Biochemist: What is the target, and where does the binder sit?

Structural biologist: It is an inosine/xanthosine triphosphatase from a Candidatus Pacearchaeota archaeon. A 69-residue minibinder lies against an exposed strand and the neighboring helix and loops. Structures and outcomes here are all computed, with no measured affinity behind them.

Biochemist: The target sequence is MRIILASKNPVKIKALQEVMPAYEFLKDTEIISCEANSGVSDQPKSLEETISGAINRARKAYNKQYAYSFGIESGLIEVPYTPLMDICFCVVYDGKEQSIGSSVAFEVPVLVSSIVIEKNMNLTQACYEAKLTSSKTIGSAEGIIGLLTKGRVTRKDYTKQAIQMALIPWENAQLYF

The binder starts as SVVRWKNFYYTASDGDHYEVFIGFDPDEPKDAAELYLLNEDTGGLIKPDDLSDADAAIVRARSREALDQ

The predicted pose of the binder on its target:
Amino acid sequence: MRIILASKNPVKIKALQEVMPAYEFLKDTEIISCEANSGVSDQPKSLEETISGAINRARKAYNKQYAYSFGIESGLIEVPYTPLMDICFCVVYDGKEQSIGSSVAFEVPVLVSSIVIEKNMNLTQACYEAKLTSSKTIGSAEGIIGLLTKGRVTRKDYTKQAIQMALIPWENAQLYF
Amino acid sequence: SVVRWKNFYYTASDGDHYEVFIGFDPDEPKDAAELYLLNEDTGGLIKPDDLSDADAAIVRARSREALDQ
Repeated sequence: MRIILASKNPVKIKALQEVMPAYEFLKDTEIISCEANSGVSDQPKSLEETISGAINRARKAYNKQYAYSFGIESGLIEVPYTPLMDICFCVVYDGKEQSIGSSVAFEVPVLVSSIVIEKNMNLTQACYEAKLTSSKTIGSAEGIIGLLTKGRVTRKDYTKQAIQMALIPWENAQLYF
Repeated sequence: SVVRWKNFYYTASDGDHYEVFIGFDPDEPKDAAELYLLNEDTGGLIKPDDLSDADAAIVRARSREALDQ
């Protein structure tokens, strides 16, 4: 069986590789990757924009040779009474039905989110600009979440959560579809 | 275009542990494959050119061997 992930990012690929063995219906599955246009900015800045990016990736990558298409998008969201938060969404699409799951969300330091908004940078670039990391390339995959949690929760970890939450309807199809 | 994946582990001369991801299309030349290194210790993502020249050469050679299998 083949599934498609609308990303060539190894963090997302590894997250999906680590999640799949726990799911019988995904056993003996090969992950195929492609680039798919999210239709949104490189750094989504709202709930709607972030979810739309994940949906667009999953749907654009889908064709009938794949059992499922996965679209994964992280972005900033507005939450009442807090600074902007970062969250990851996963969309799973089989050509007929669609599901959405998310990671945990966490507050982004105002120093960093201000740079994202004012200088139109992504989170990795903003962290480098704010001098929270010494490397432009190392920060891109671990994400600010790994930096701020001192490695306790990495970008891979929260991506796995989003995938696991998106898979809930597919093991419970009679309740959701 | 779509790609398939092969992976192997590599310890670089700086002591860091990487998982090397080979993104390839079976219908394209093997030297068109895309290589990424995921640092297992930090979660950071790099490319071969971010390593020393010696490490990068080893990673590229092992990637070609992996694609030959």

That is our first template, the best design so far, against which each trial is judged. What about the binder swaps R4M and Y36L?

Structural biologist: Arg4 forms a salt bridge with target Glu30 and touches Ile32, while Tyr36 rests on target Pro10. The pair is predicted to impair binding. The Ile32 and Pro10 contacts survive, but the salt bridge goes. That may be the cost, though neither swap is isolated.

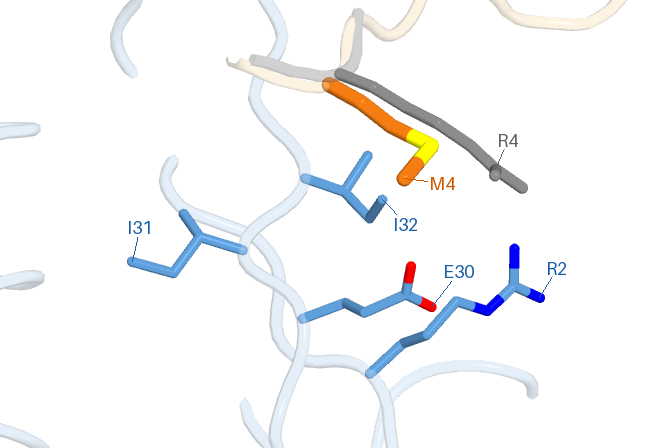
R4M near target Arg2, Glu30 and Ile32, with the old side chain gray, the new one orange and target residues blue. Throughout, dashed lines are the polar contacts of just the one model drawn; only those that persist from model to model count as bonds in the text.

Biochemist: And F21L with D50W?

Structural biologist: Phe21 covers target Pro10, Ile13 and Lys14; Asp50 has no steady partner. The calculation disfavors this trial. Trp50 reaches target Lys136, but Leu21 only grazes Pro10 and Gln17. Poorer coverage of the helix is a plausible cause.

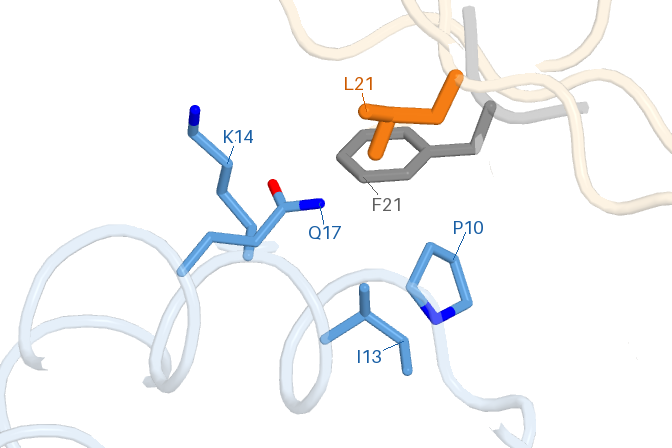
F21L beside target Pro10, Ile13, Lys14 and Gln17.

Biochemist: What does D14N do?

Structural biologist: Asp14 sits in a binder loop without lasting target contact. Predicted binding is essentially unchanged. Asn14 finds no partner either, so the charge probably matters little.

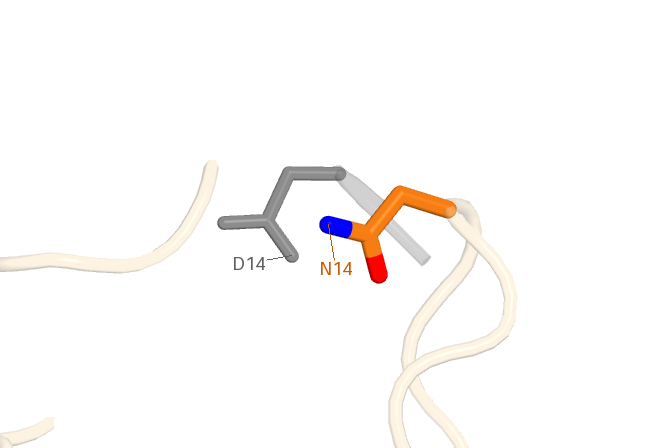
D14N, with no target residue close enough to draw.

Biochemist: How about G43V?

Structural biologist: Gly43, in the binder's fourth strand, makes a backbone hydrogen bond with target Glu142. The predicted effect is strongly negative, and no reliable pose emerges. A side chain may crowd this close approach or strain the backbone.

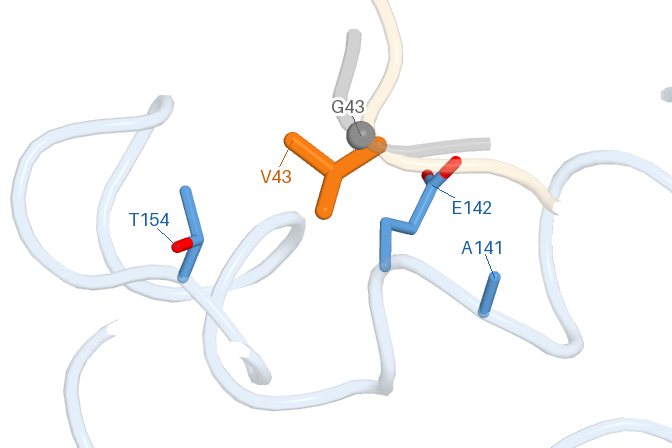
G43V laid onto the earlier design's pose, near target Ala141, Glu142 and Thr154.

Biochemist: And Y9P?

Structural biologist: Tyr9, in the first strand, just brushes target Lys14. The swap is favored by the calculation and enters the template. Pro9 has no steady contact, but binder Glu40 gains a salt bridge with target Lys156, while nearing the like-charged Glu18. Any benefit seems indirect.

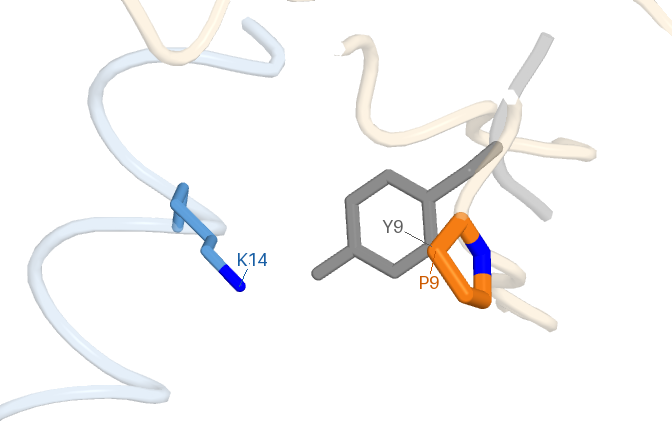
Y9P near target Lys14.

Biochemist: What happens with N7T?

Structural biologist: Asn7 hydrogen-bonds to target Gln17. Predicted binding stays about level. Thr7 loses that bond, and binder Glu40 loses its salt bridge, so neither appears essential here.

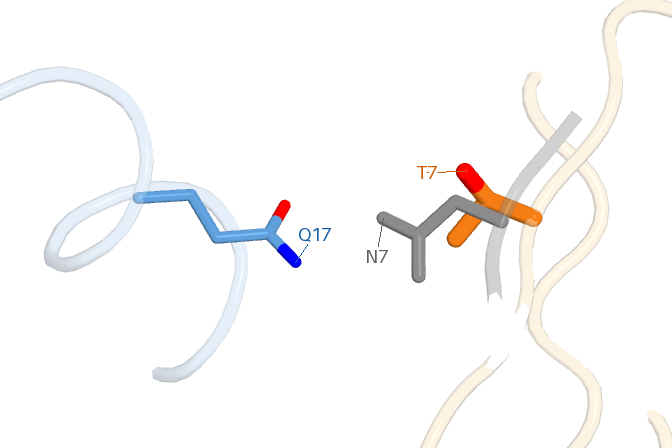
N7T near target Gln17.

Biochemist: Take R4K and W5F together.

Structural biologist: Arg4 pairs with target Glu30. Trp5 lies against target Lys8, Ile13 and Ser33, and hydrogen-bonds to Ser33. These swaps are expected to hurt badly, leaving no trustworthy pose. Lysine keeps the charge with less reach, and phenylalanine lacks tryptophan's breadth and ring NH. Either could be responsible.

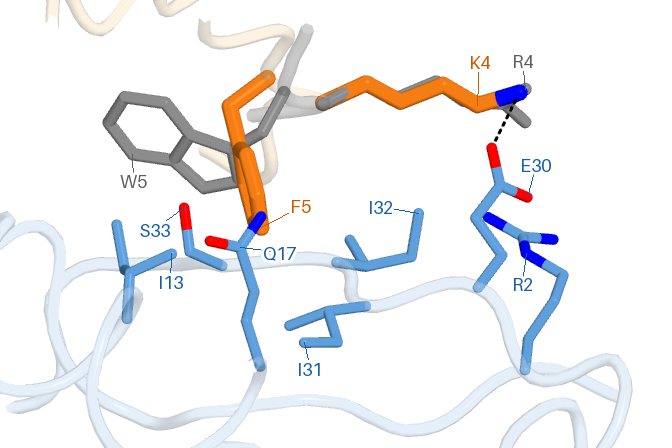
W5F and R4K near target Ile13, Glu30, Ile32 and Ser33.

Biochemist: What about V2A?

Structural biologist: Val2 leans on target Ile32. The calculation shows no real change. Ala2 only skims Ile32, Ser33 and Tyr66, while binder Lys47 picks up target Ile138. Bulk at this edge seems dispensable.

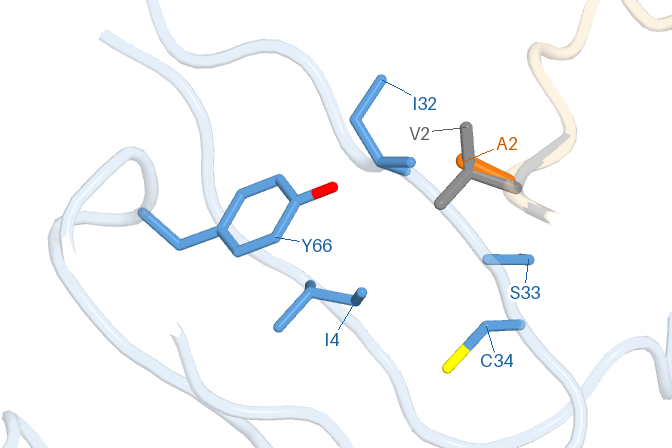
V2A near target Ile32, Ser33 and Tyr66.

Biochemist: And N7Q?

Structural biologist: The template's Asn7 bonds to target Gln17. This swap is predicted to improve binding and is carried forward. Gln7 keeps the bond, and binder Val3 gains packing on target Ser33, though the Glu40 salt bridge goes. Perhaps the longer amide lets the strand settle more comfortably.

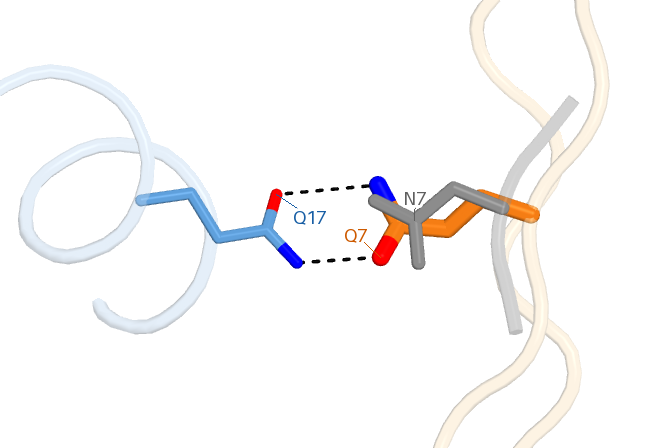
N7Q beside target Gln17.

Biochemist: What comes of Y10F?

Structural biologist: Tyr10 has no consistent target contact. The predicted effect is neutral. Phe10 has none either, so the hydroxyl looks unimportant to the interface.

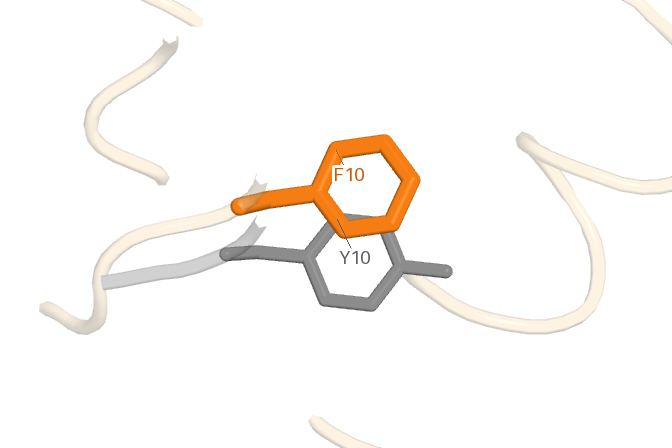
Y10F, with no target residue within drawing range.

Biochemist: And Q7H with G43E?

Structural biologist: Gln7 bonds to target Gln17, and Gly43 now lightly touches target Ala141 and Glu142. Predicted binding is reduced. Yet His7 keeps the bond, Glu43 hydrogen-bonds to target Thr154, and binder Glu34 gains a salt bridge with target Lys8. These contacts don't explain the loss. Given the valine result, I suspect position 43 prefers glycine, but histidine may contribute.

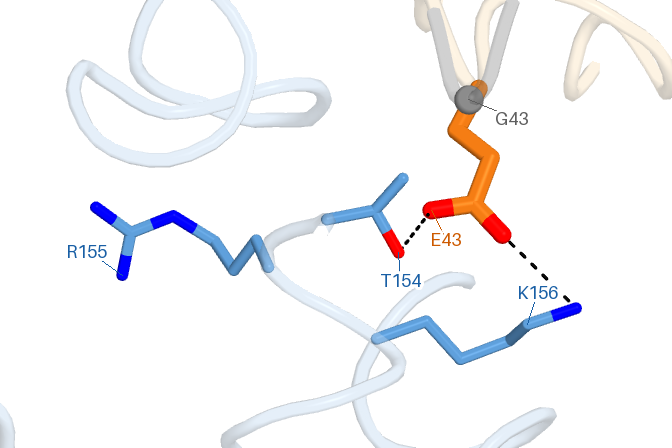
G43E near target Thr154, Arg155 and Lys156.

Biochemist: How does L38E fare?

Structural biologist: Leu38, in the third strand, packs against target Lys14. The calculation strongly disfavors the swap, even though Glu38 forms salt bridges with target Lys14 and Lys156. It also approaches target Glu18. Repulsion and the cost of stripping water from a carboxylate may outweigh the new pairs.

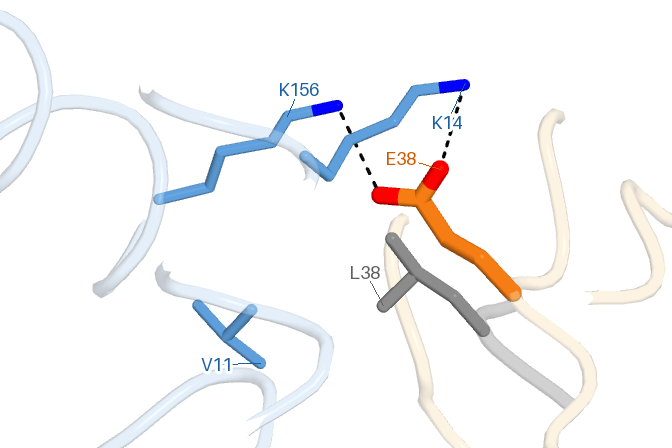
L38E among target Val11, Lys14 and Lys156.

Biochemist: What about F21M?

Structural biologist: Phe21 spans target Pro10, Ile13 and Lys14. Predicted binding holds steady, so phenylalanine stays. Met21 reaches all three, suggesting that a flexible nonpolar chain can stand in for the ring.

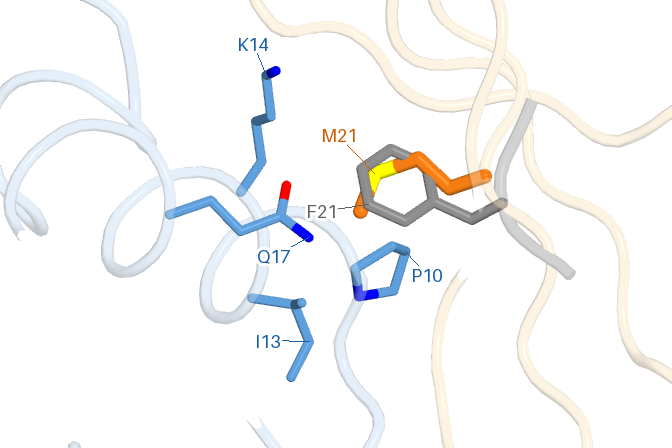
F21M beside target Pro10, Ile13, Lys14 and Gln17.

Biochemist: And L45W with A66L?

Structural biologist: Leu45 touches target Pro10 and Ala141; Ala66, in the binder's helix, has no steady contact. The pair is expected to help, and both join the template. Trp45 spreads across target Asn9, Pro10, Ile138 and Gly139. Binder Glu34 and Tyr36 gain contacts with target Lys8, and Leu38 with Val11. The broad ring bridging two target segments is the likelier cause, since Leu66 stays off the interface, but it is not isolated.

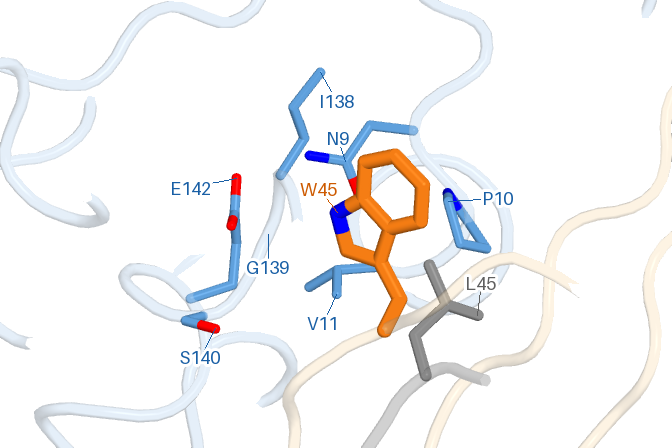
L45W near target Asn9, Pro10, Ile138 and Gly139.

Biochemist: What does F21W do?

Structural biologist: Phe21 still sits on target Pro10, Ile13 and Lys14. Predicted binding is sharply reduced. Trp21 trades Pro10 for Gln17, binder Trp5 and Glu34 lose contacts with target Lys8, and Gln7 loses its hydrogen bond. The larger ring probably displaces its neighbors.

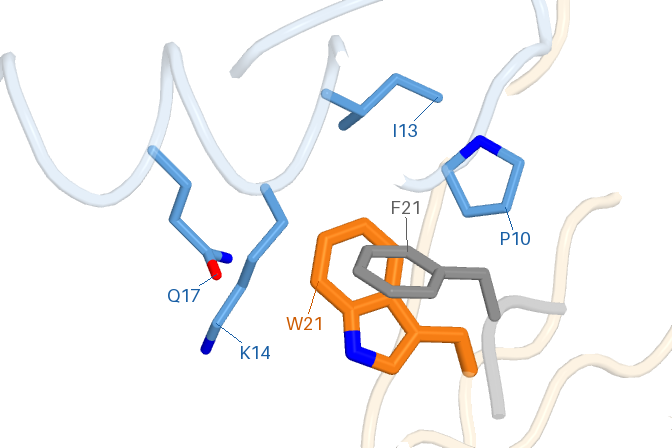
F21W beside target Pro10, Ile13, Lys14 and Gln17.

Biochemist: And V3E with Q7T?

Structural biologist: Val3 packs against target Lys8 and Ser33 and pairs with Ser33 through the backbone; Gln7 bonds to target Gln17. The predicted effect is large and negative. Glu3 keeps the backbone bond and forms a salt bridge with Lys8, but binder Glu34 loses its own, and Thr7 loses Gln17. The two glutamates may compete for one lysine. Threonine was tolerated in place of asparagine, but here it replaces the favored glutamine, so either swap could contribute.

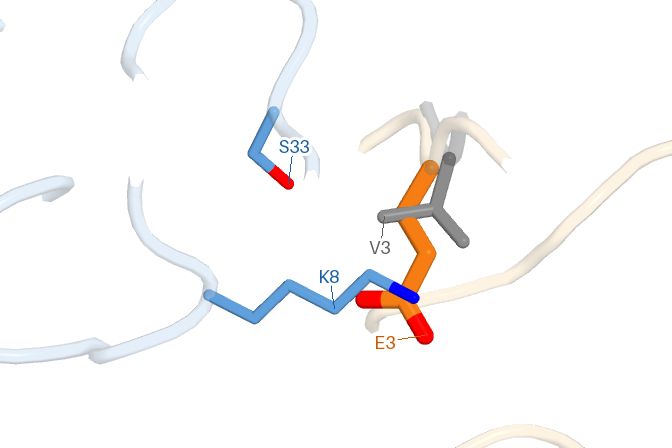
V3E beside target Lys8 and Ser33.

Biochemist: How about V3F?

Structural biologist: Val3 has those same Lys8 and Ser33 contacts. The calculation finds little difference. Phe3 keeps the backbone bond and Lys8 packing. Binder Trp45 gains target Val11 and Lys14, while Phe21 slips off Pro10 and Ile13 and Glu34 loses its salt bridge. The previous trial shows these shifts too, so they alone are unlikely to explain its drop.

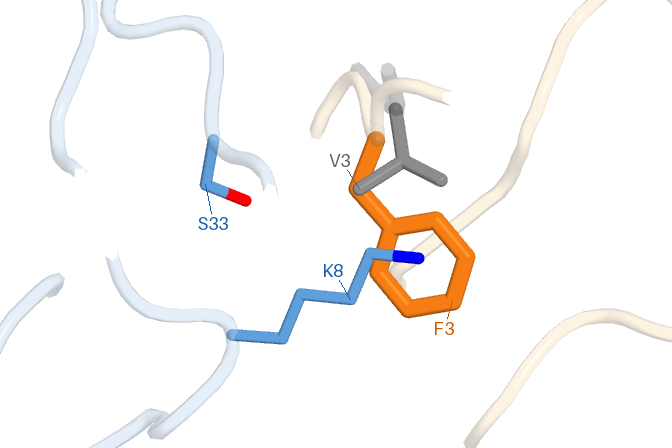
V3F beside target Lys8 and Ser33.

Biochemist: And F21V?

Structural biologist: Phe21 covers the same three residues of the target helix. The swap is predicted to impair binding severely, with no dependable pose. Valine is probably too short to fill the space that phenylalanine and methionine reach across.

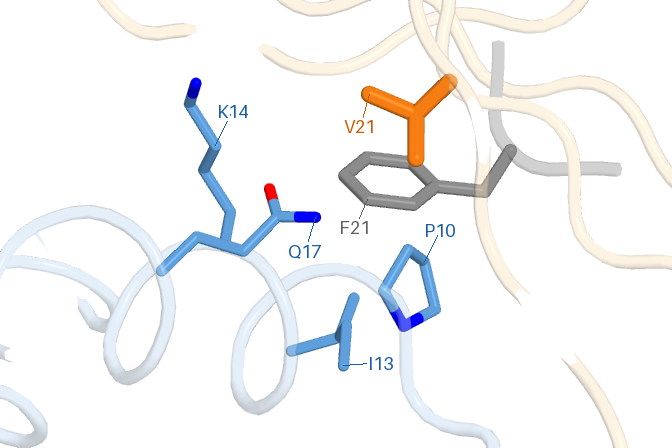
F21V near target Pro10, Ile13, Lys14 and Gln17.

Biochemist: Which design comes out best overall?

Structural biologist: The one carrying N7Q, Y9P, L45W and A66L. Its predicted binding is far better than the start's, with a confidently modelled interface. Its sequence is SVVRWKQFPYTASDGDHYEVFIGFDPDEPKDAAELYLLNEDTGGWIKPDDLSDADAAIVRARSRELLDQ

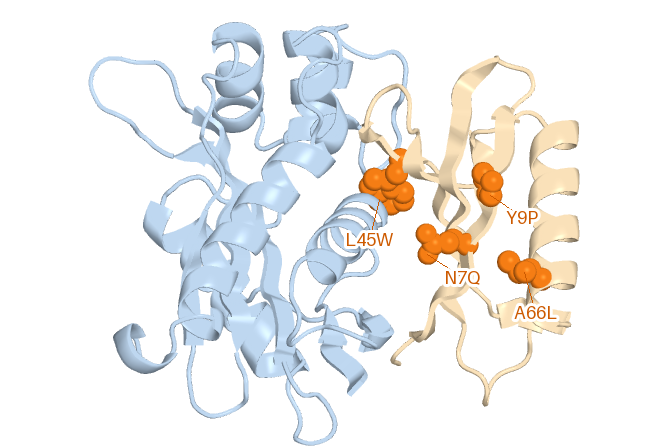
The final complex, with the target pale blue, the binder pale orange and side chains that differ from the start as orange spheres.

Biochemist: So what does this target want from a binder?

Structural biologist: The predictions favor a first strand paired with target Ser33 through the backbone of binder position 3, where valine or phenylalanine serves. Alongside it, they favor keeping Arg4 facing target Glu30, Trp5 against Ile13 and Ser33, and Gln7 reaching Gln17, though Arg4 and Trp5 were changed only in pairs. Pro9 is favored without a steady contact of its own.

Over the target helix around Pro10, they favor fitted nonpolar side chains: phenylalanine or methionine at binder position 21, leucine at 38, and probably tryptophan at 45, extending to target Ile138 and Gly139. They argue against valine or tryptophan at 21, replacing Gly43, and adding glutamate at 38 or perhaps 3 simply because a target lysine is nearby.